Scientist: The target is an EndoU domain-containing protein from the Terrabacteria group: MLDKKGMEHILTRHHPNYWDGSVKKTQSFFDSSMSVDDVQSAIGQVMRQNRDTLVQRGSQGMYQIRGNVNGVDYVLGMNRGRVGQFYPESP

The starting nanobody, numbered sequentially like the target, is: EVQLVESGGGLVQPGGSLTLSCAASGSTFNFYLMAWYRQAPGKKRELVAGILDSGRARYMDSVKGRFTISRDNAKNSVYLQMNSLRAEDTAVYYCAAYVMNGRSRRVTAEYWGQGTLVTVSS

A model of the two together, with the target as the first chain:
């Protein structure tokens, strides 16, 4: 489940246009041309690419899934059924 | 190799102004993010201001309206104009620069200067 608070956290951490000034050890940034809708669509696509894991794990615990959207690899963090992290990360 | 050199620190009275400069030398010209941090005695290093290669800037709350960060991409330089200085602004100020891999969109390298001391005292 992606809610408004989760989306705000993702954008302020990783989107250049909403960035809050923080730099973490493994800092990454979305392409600045991505709209909020583009980020939301990318989250949905990563979730669809990992449907079996989402069904198996459900709302239990904390875990990460990975997907590729338009040639970019992303990490999506799940925490008790909620989307809490989303950022680009390439091998 | 990349080297960051800060300058412009010194002793100034409350209400005064200083301009900090940081020049990068070396082979890289692709700093996605440049920033100023400061560390007062006994305190953790904190982000003062950051600026993206686009010119988009962010400031910690206590310096908004008093400090202005800017950059000159052609010179690989970043500046901090500090106005209306207060005693609590006393710190060693560090320049930082960050390289992003455009393909992975990750920050892949960070570089730090040696620091320049700013003392705000009557």
């Amino acid at each position: 489940m992606l809610d408004k608070k989760g989306m705000e956290h993702i954008l302020t951490r990783h989107h250049p246009n909403y960035w809050d000034g923080s730099v973490k050890k493994t800092q990454s940034f979305f392409d600045s041309s991505m709209s909020v809708d583009d980020v939301q669509s990318a989250i949905g696509q990563v979730m669809r690419q990992n449907r079996d894991t989402l069904v198996q794990r459900g709302s239990q615990g904390m875990y990460q899934i990975r997907g590729n959207v338009n040639g970019v690899d992303y990490v999506l963090g799940m925490n008790r059924g909620r989307v809490g992290q989303f950022y680009p990360e390439s091998p | 190799e990349v080297q960051l050199v800060e300058s412009g620190g010194g002793l100034v009275q409350p209400g005064g102004s200083l301009t900090l400069s940081c020049a990068a030398s070396g082979s890289t010209f692709n700093f996605y993010l440049m920033a100023w941090y400061r560390q007062a005695p006994g305190k953790k290093r904190e982000l003062v201001a950051g600026i993206l290669d686009s010119g988009r800037a962010r400031y910690m709350d206590s310096v908004k309206g008093r400090f202005t960060i800017s950059r000159d991409n052609a010179k690989n330089s970043v500046y901090l104009q500090m106005n209306s200085l207060r005693a609590e602004d006393t710190a060693v100020y560090y320049c930082a620069a960050y390289v992003m891999n455009g393909r992975s969109r990750r920050v892949t390298a960070e570089y730090w200067g040696q620091g320049t001391l700013v003392t705000v005292s009557s």

Every structure and binding outcome we discuss is a computed prediction, not a measurement.

Does threonine in place of the binder's Ser104 make it stick better?

Colleague: No, predicted binding stays roughly where it was. This CDR3 threonine rests against target Ser90, but the starting design has no reliable placement for comparison. The start remains our baseline, the best design so far.

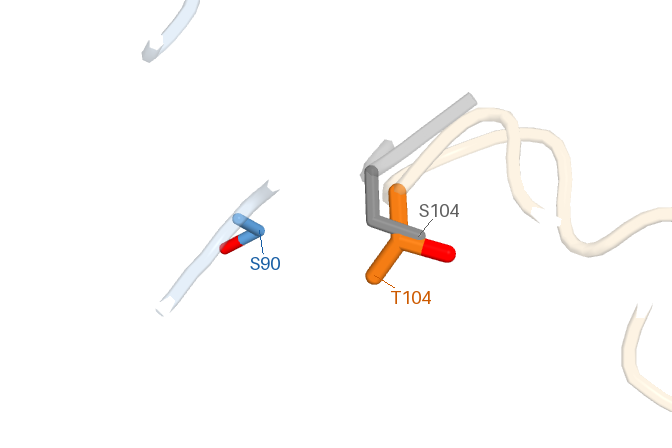
Threonine in place of Ser104 near target Ser90, with the old side chain gray, the new one orange and target residues blue. In every panel, a dashed line is a polar contact in that particular model; the description keeps to bonds found in a majority of the models.

Scientist: Do phenylalanine in place of Leu33 and histidine in place of Arg105 weaken or strengthen binding?

Colleague: They weaken it, in the prediction. Both add rings, in CDR1 and CDR3 respectively, but neither candidate nor baseline docks convincingly, so contacts cannot explain the decline.

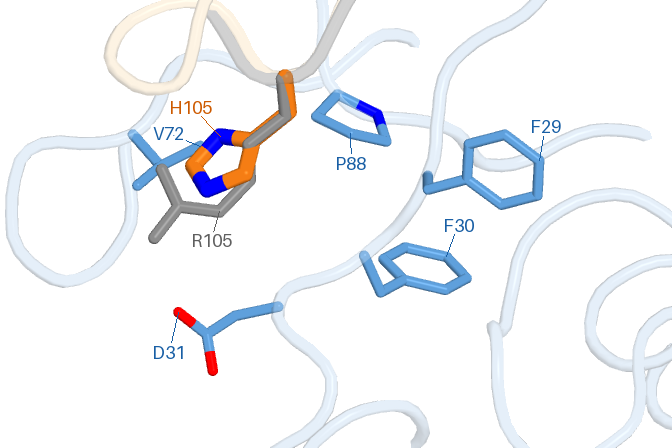
Histidine in place of Arg105, with target Phe29, Asp31 and Pro88.

Scientist: What would you expect from proline in place of Tyr32?

Colleague: Probably weaker binding. Proline removes an aromatic ring and restricts the CDR1 backbone. Either could matter, though there is still no dependable complex to inspect.

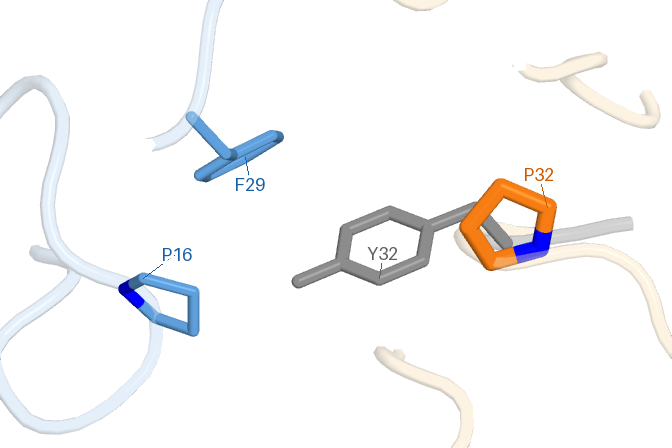
Proline in place of Tyr32, with target Pro16 and Phe29.

Scientist: Tell me if glutamate in place of Tyr98 compromises binding.

Colleague: Yes, predicted binding suffers. A CDR3 aromatic gives way to a negative charge, but with both placements uncertain, I cannot point to a lost contact.

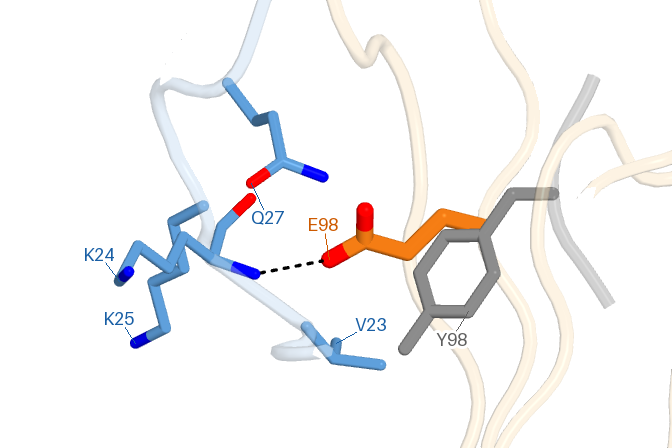
Glutamate in place of Tyr98, with target Val23, Lys24, Lys25 and Gln27.

Scientist: Up, down or flat: how does binding move with histidine in place of Arg56 and leucine in place of Val107?

Colleague: Far up, by prediction, and the binder now takes a definite position. In CDR3, Leu107 makes a backbone-to-backbone hydrogen bond with target Gln27 and nestles against target Gln27 and Phe29. In CDR2, His56 only grazes target Pro16 and Asn17. Leucine's longer hydrophobic reach may help seat the loop, but the credit belongs to the pair. Both edits enter the baseline.

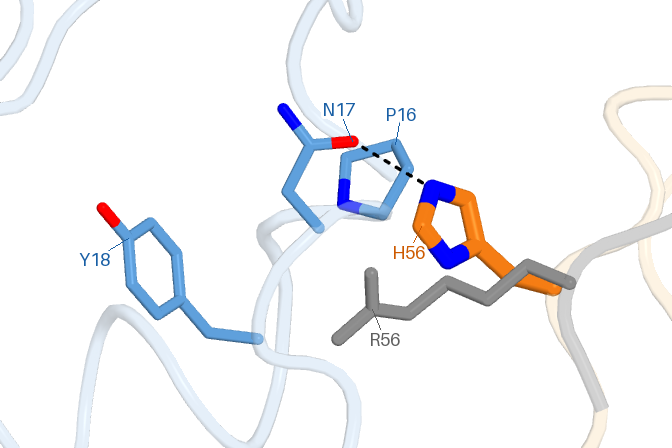
Histidine in place of Arg56, with target Pro16, Asn17 and Tyr18.

Scientist: Does the binder hold better with asparagine in place of Arg58 and glutamine in place of Arg105?

Colleague: No, computed binding is about level. In CDR2, Asn58 keeps arginine's contacts with target Trp19, Asp20 and Gly21, adding hydrogen bonds to the backbone of the first two. Gln105 keeps the backbone pairing with target Phe29 and adds a hydrogen bond there, but stops leaning on target Phe29 and Asp31. Gains may offset losses, and neither edit is kept.

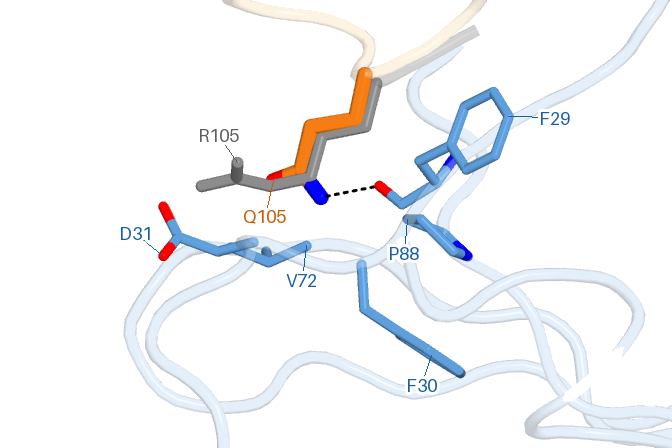
Glutamine in place of Arg105, with target Phe29, Asp31 and Pro88.

Scientist: Is binding weaker or stronger with tyrosine in place of His56 and leucine in place of Met100?

Colleague: Neither; the prediction is steady. Tyr56 sits more fully against target Pro16 and Asn17, hydrogen bonding to the latter's backbone. In CDR3, Leu100 only brushes target Phe29, which methionine pressed against. These changes might cancel, and the baseline stands.

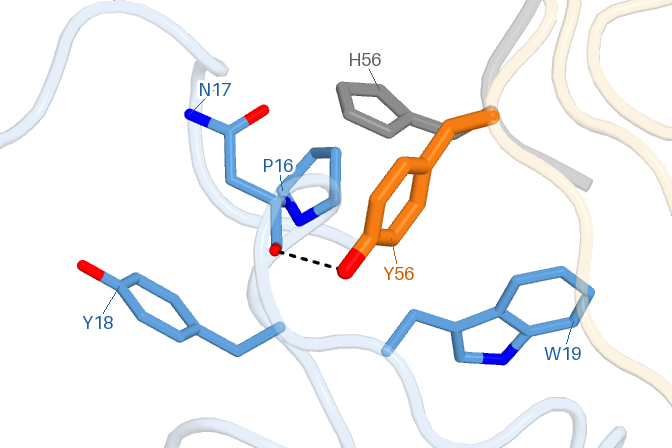
Tyrosine in place of His56, with target Pro16, Asn17 and Trp19.

Scientist: What should leucine in place of Arg105 do, if anything?

Colleague: I would expect it to weaken binding. The backbone bond to target Phe29 and contact with target Pro88 survive, but packing against target Phe29 and Asp31 goes. Leucine may suit that acidic neighborhood less than arginine while still taking up room. Binder His56 settles onto target Asn17, apparently without compensating.

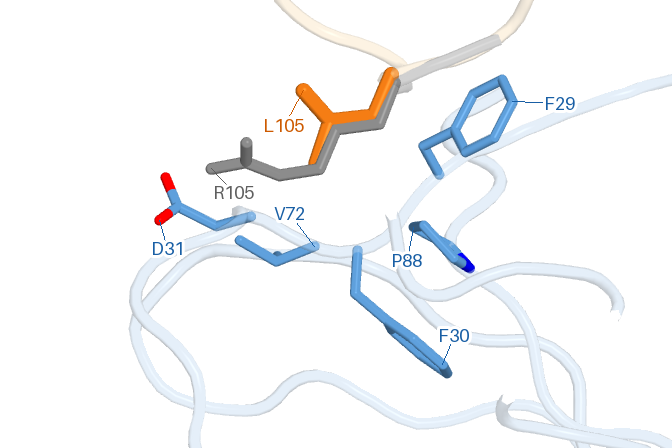
Leucine in place of Arg105, with target Phe29, Asp31 and Pro88.

Scientist: Does isoleucine in place of Met100 compromise binding?

Colleague: No, modelled binding is intact. Either hydrophobic side chain lies against target Phe29. Binder Leu52 gains contact with that residue too, while binder Arg106 loses target Ser28. With no clear advantage, methionine stays.

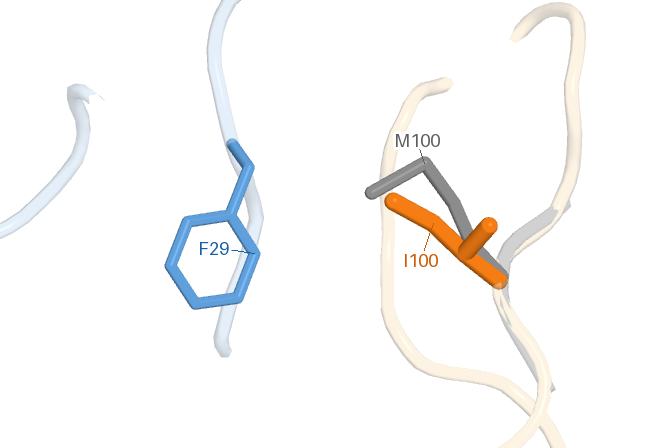
Isoleucine in place of Met100, with target Phe29.

Scientist: Up, down or flat for histidine in place of both Leu33 and Arg103?

Colleague: Sharply down, in the prediction, and the binder loses its reliable placement. Leu33 covered target Trp19 and Val23, whereas Arg103 in CDR3 only skimmed target Ser90. A polar ring plausibly suits that hydrophobic patch poorly, though this candidate cannot separate the edits.

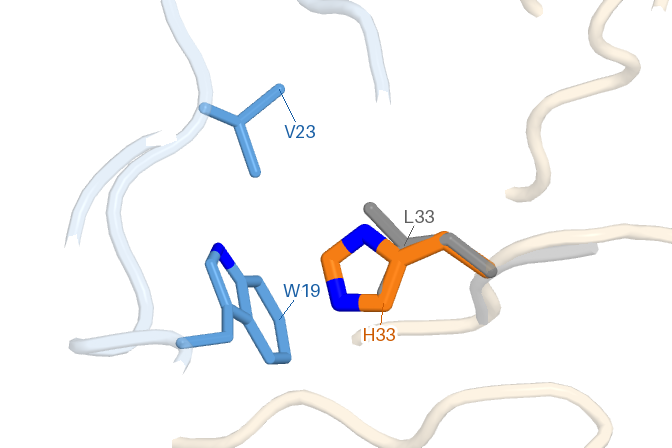
Histidine in place of Leu33, overlaid on the baseline's pose, with target Trp19 and Val23.

Scientist: Does serine in place of Asn30 improve the binder's grip?

Colleague: No, predicted binding hardly moves. Neither residue at this CDR1 position touches the target consistently. Framework Leu47 picks up target Gly21, but the baseline is unchanged.

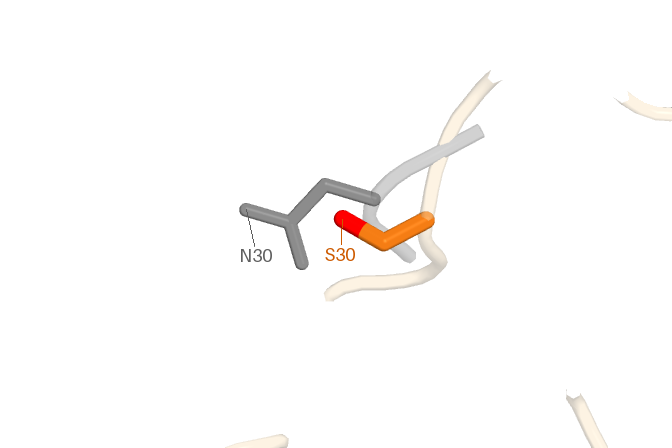
Serine in place of Asn30, with no target residue near enough to draw.

Scientist: Do isoleucine in place of Leu52 and tyrosine in place of Arg106 weaken or strengthen binding?

Colleague: They weaken it, as modelled. In CDR3, Tyr106 keeps arginine's contacts with target Thr26 and Ser28, adds Gln27, Glu89 and Ser90, and hydrogen bonds to the target's Pro88 backbone. But in CDR2, Ile52 holds target Pro16 while losing Trp19. Binder Leu33 also loses target Val23, and binder Arg58 shifts from target Asp20 and Gly21 to Tyr18. Disturbing this patch may cost more than the new contacts repay.

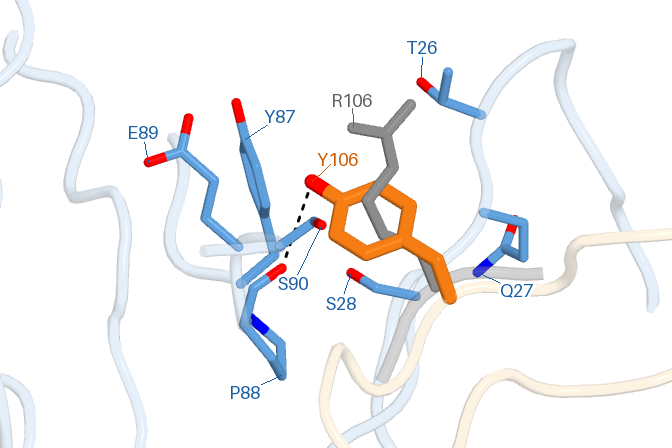
Tyrosine in place of Arg106, with target Thr26, Ser28, Pro88 and Glu89.

Scientist: What do you expect from valine in place of Tyr98 and phenylalanine in place of Arg105?

Colleague: Probably much weaker binding, with no trustworthy bound arrangement left. Tyr98 rested on target Val23, and Arg105 on target Phe29, Asp31 and Pro88. Valine may be too short or phenylalanine too bulky; either or both could be responsible.

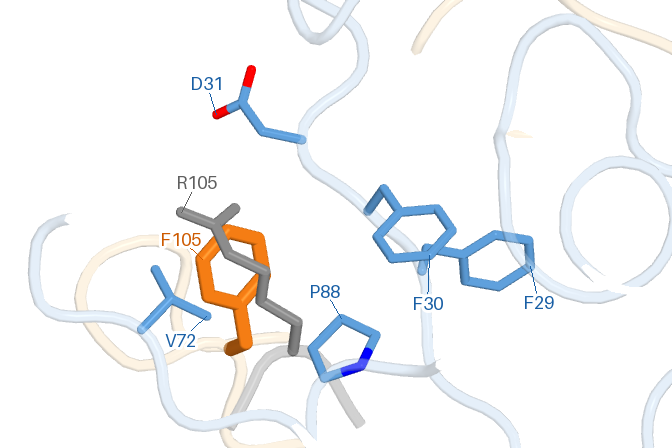
Phenylalanine in place of Arg105, overlaid on the baseline's pose, with target Phe29, Asp31 and Pro88.

Scientist: Tell me if isoleucine in place of His56 and serine in place of Leu107 compromise binding.

Colleague: Yes, severely, by prediction, and the docking becomes uncertain. Small, polar serine cannot reproduce leucine's hydrophobic fit against target Gln27 and Phe29. I suspect that matters more than His56's light touch on target Pro16 and Asn17, but the edits come together.

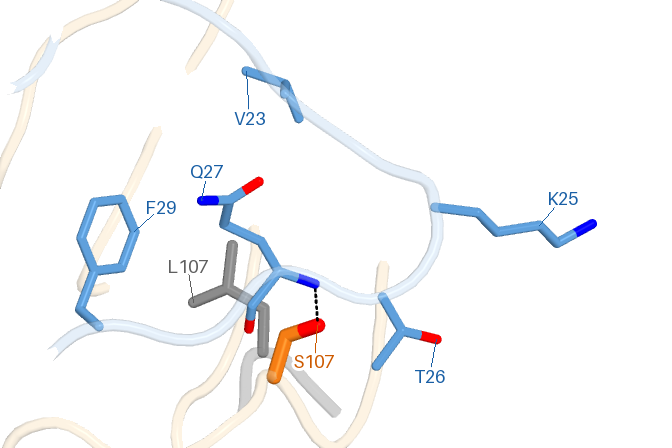
Serine in place of Leu107, with target Val23, Gln27 and Phe29.

Scientist: Up, down or flat for glycine in place of Arg105?

Colleague: Up, by a large predicted margin. Glycine gives up arginine's packing but keeps the backbone hydrogen bond with target Phe29. Binder Arg103 now meets target Asp31, binder Leu52 reaches target Phe29, and binder Leu47 reaches target Val23. Meanwhile binder Met100, Ser104 and Arg106 release target Phe29, Ser90 and Thr26, respectively. Glycine's small size and backbone freedom may let the loop settle better. This candidate becomes the baseline.

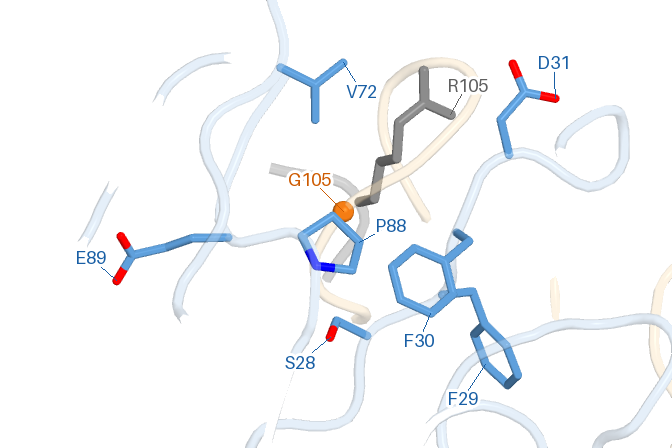
Glycine in place of Arg105, with target Phe29, Asp31 and Pro88.

Scientist: Does aspartate in place of Gly50 make the binder stick better?

Colleague: No, predicted binding is far worse, and no convincing complex remains. Gly50 in CDR2 lies just within reach of target Trp19, so aspartate probably forces bulk and charge into a tight hydrophobic space.

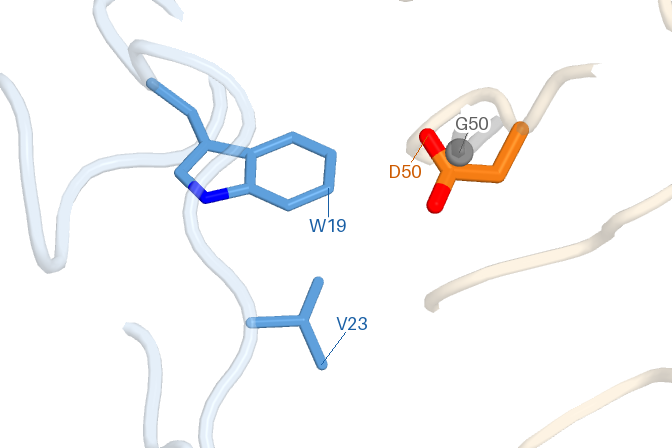
Aspartate in place of Gly50, with target Trp19 and Val23.

Scientist: Is binding weaker or stronger with leucine in place of Arg103 and asparagine in place of Gly105?

Colleague: Much weaker, as computed. Leu103 loses arginine's salt bridge to target Asp31, and its backbone hydrogen bonds to target Ser90 instead. Asn105 keeps the backbone bond with target Phe29 and touches target Pro88. Binder Met100 returns to target Phe29, while binder Leu47 and Leu52 lose the contacts gained with glycine. The missing charge, the added side chain or both may undo that fit.

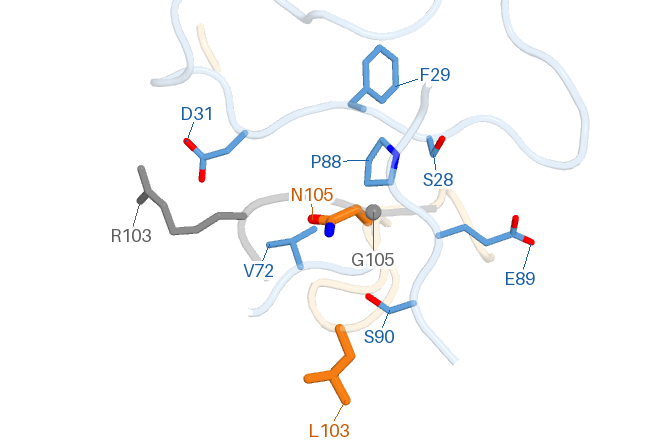
Leucine in place of Arg103 and asparagine in place of Gly105, with target Phe29, Asp31, Pro88 and Ser90.

Scientist: Which candidate ranks best overall?

Colleague: The one with histidine in place of Arg56, glycine in place of Arg105 and leucine in place of Val107. Its predicted binding is far better than the start's, with moderate confidence in the interface: EVQLVESGGGLVQPGGSLTLSCAASGSTFNFYLMAWYRQAPGKKRELVAGILDSGHARYMDSVKGRFTISRDNAKNSVYLQMNSLRAEDTAVYYCAAYVMNGRSGRLTAEYWGQGTLVTVSS

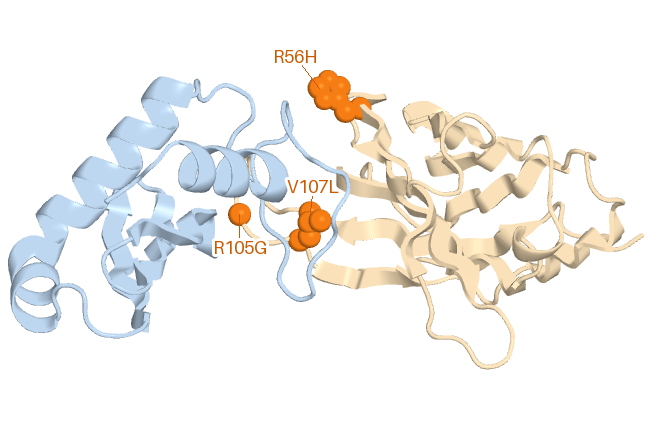
The whole final complex, with the target pale blue, the binder pale orange and side chains that differ from the start as orange spheres.

Scientist: So what does this target want from a binder?

Colleague: The predictions favor a CDR3 that pairs its backbone with target Gln27 and Phe29, using glycine at 105 and hydrophobic leucine at 107, although leucine's benefit is only seen alongside His56. Around them, binder Arg103 and Arg106 form salt bridges with target Asp31 and Glu89, and small Ser104 fits against target Phe30, Asp31 and Pro88.

They also favor hydrophobic or aromatic side chains at binder positions 32, 33, 47, 52 and 98, covering target Pro16, Trp19, Val23 and Phe29. Binder His56 and Arg58 supply hydrogen bonds to the target backbone at Pro16 and Trp19. Binder positions 30 and 100 tolerate conservative edits.

On the binder, the predictions argue against proline at 32, acidic residues at 50 or 98, and leucine at 105. Less directly, paired edits warn against rings at 33, serine at 107 and losing the charge at 103. Judge each edit across the whole interface, because a residue can gain contacts while predicted binding falls.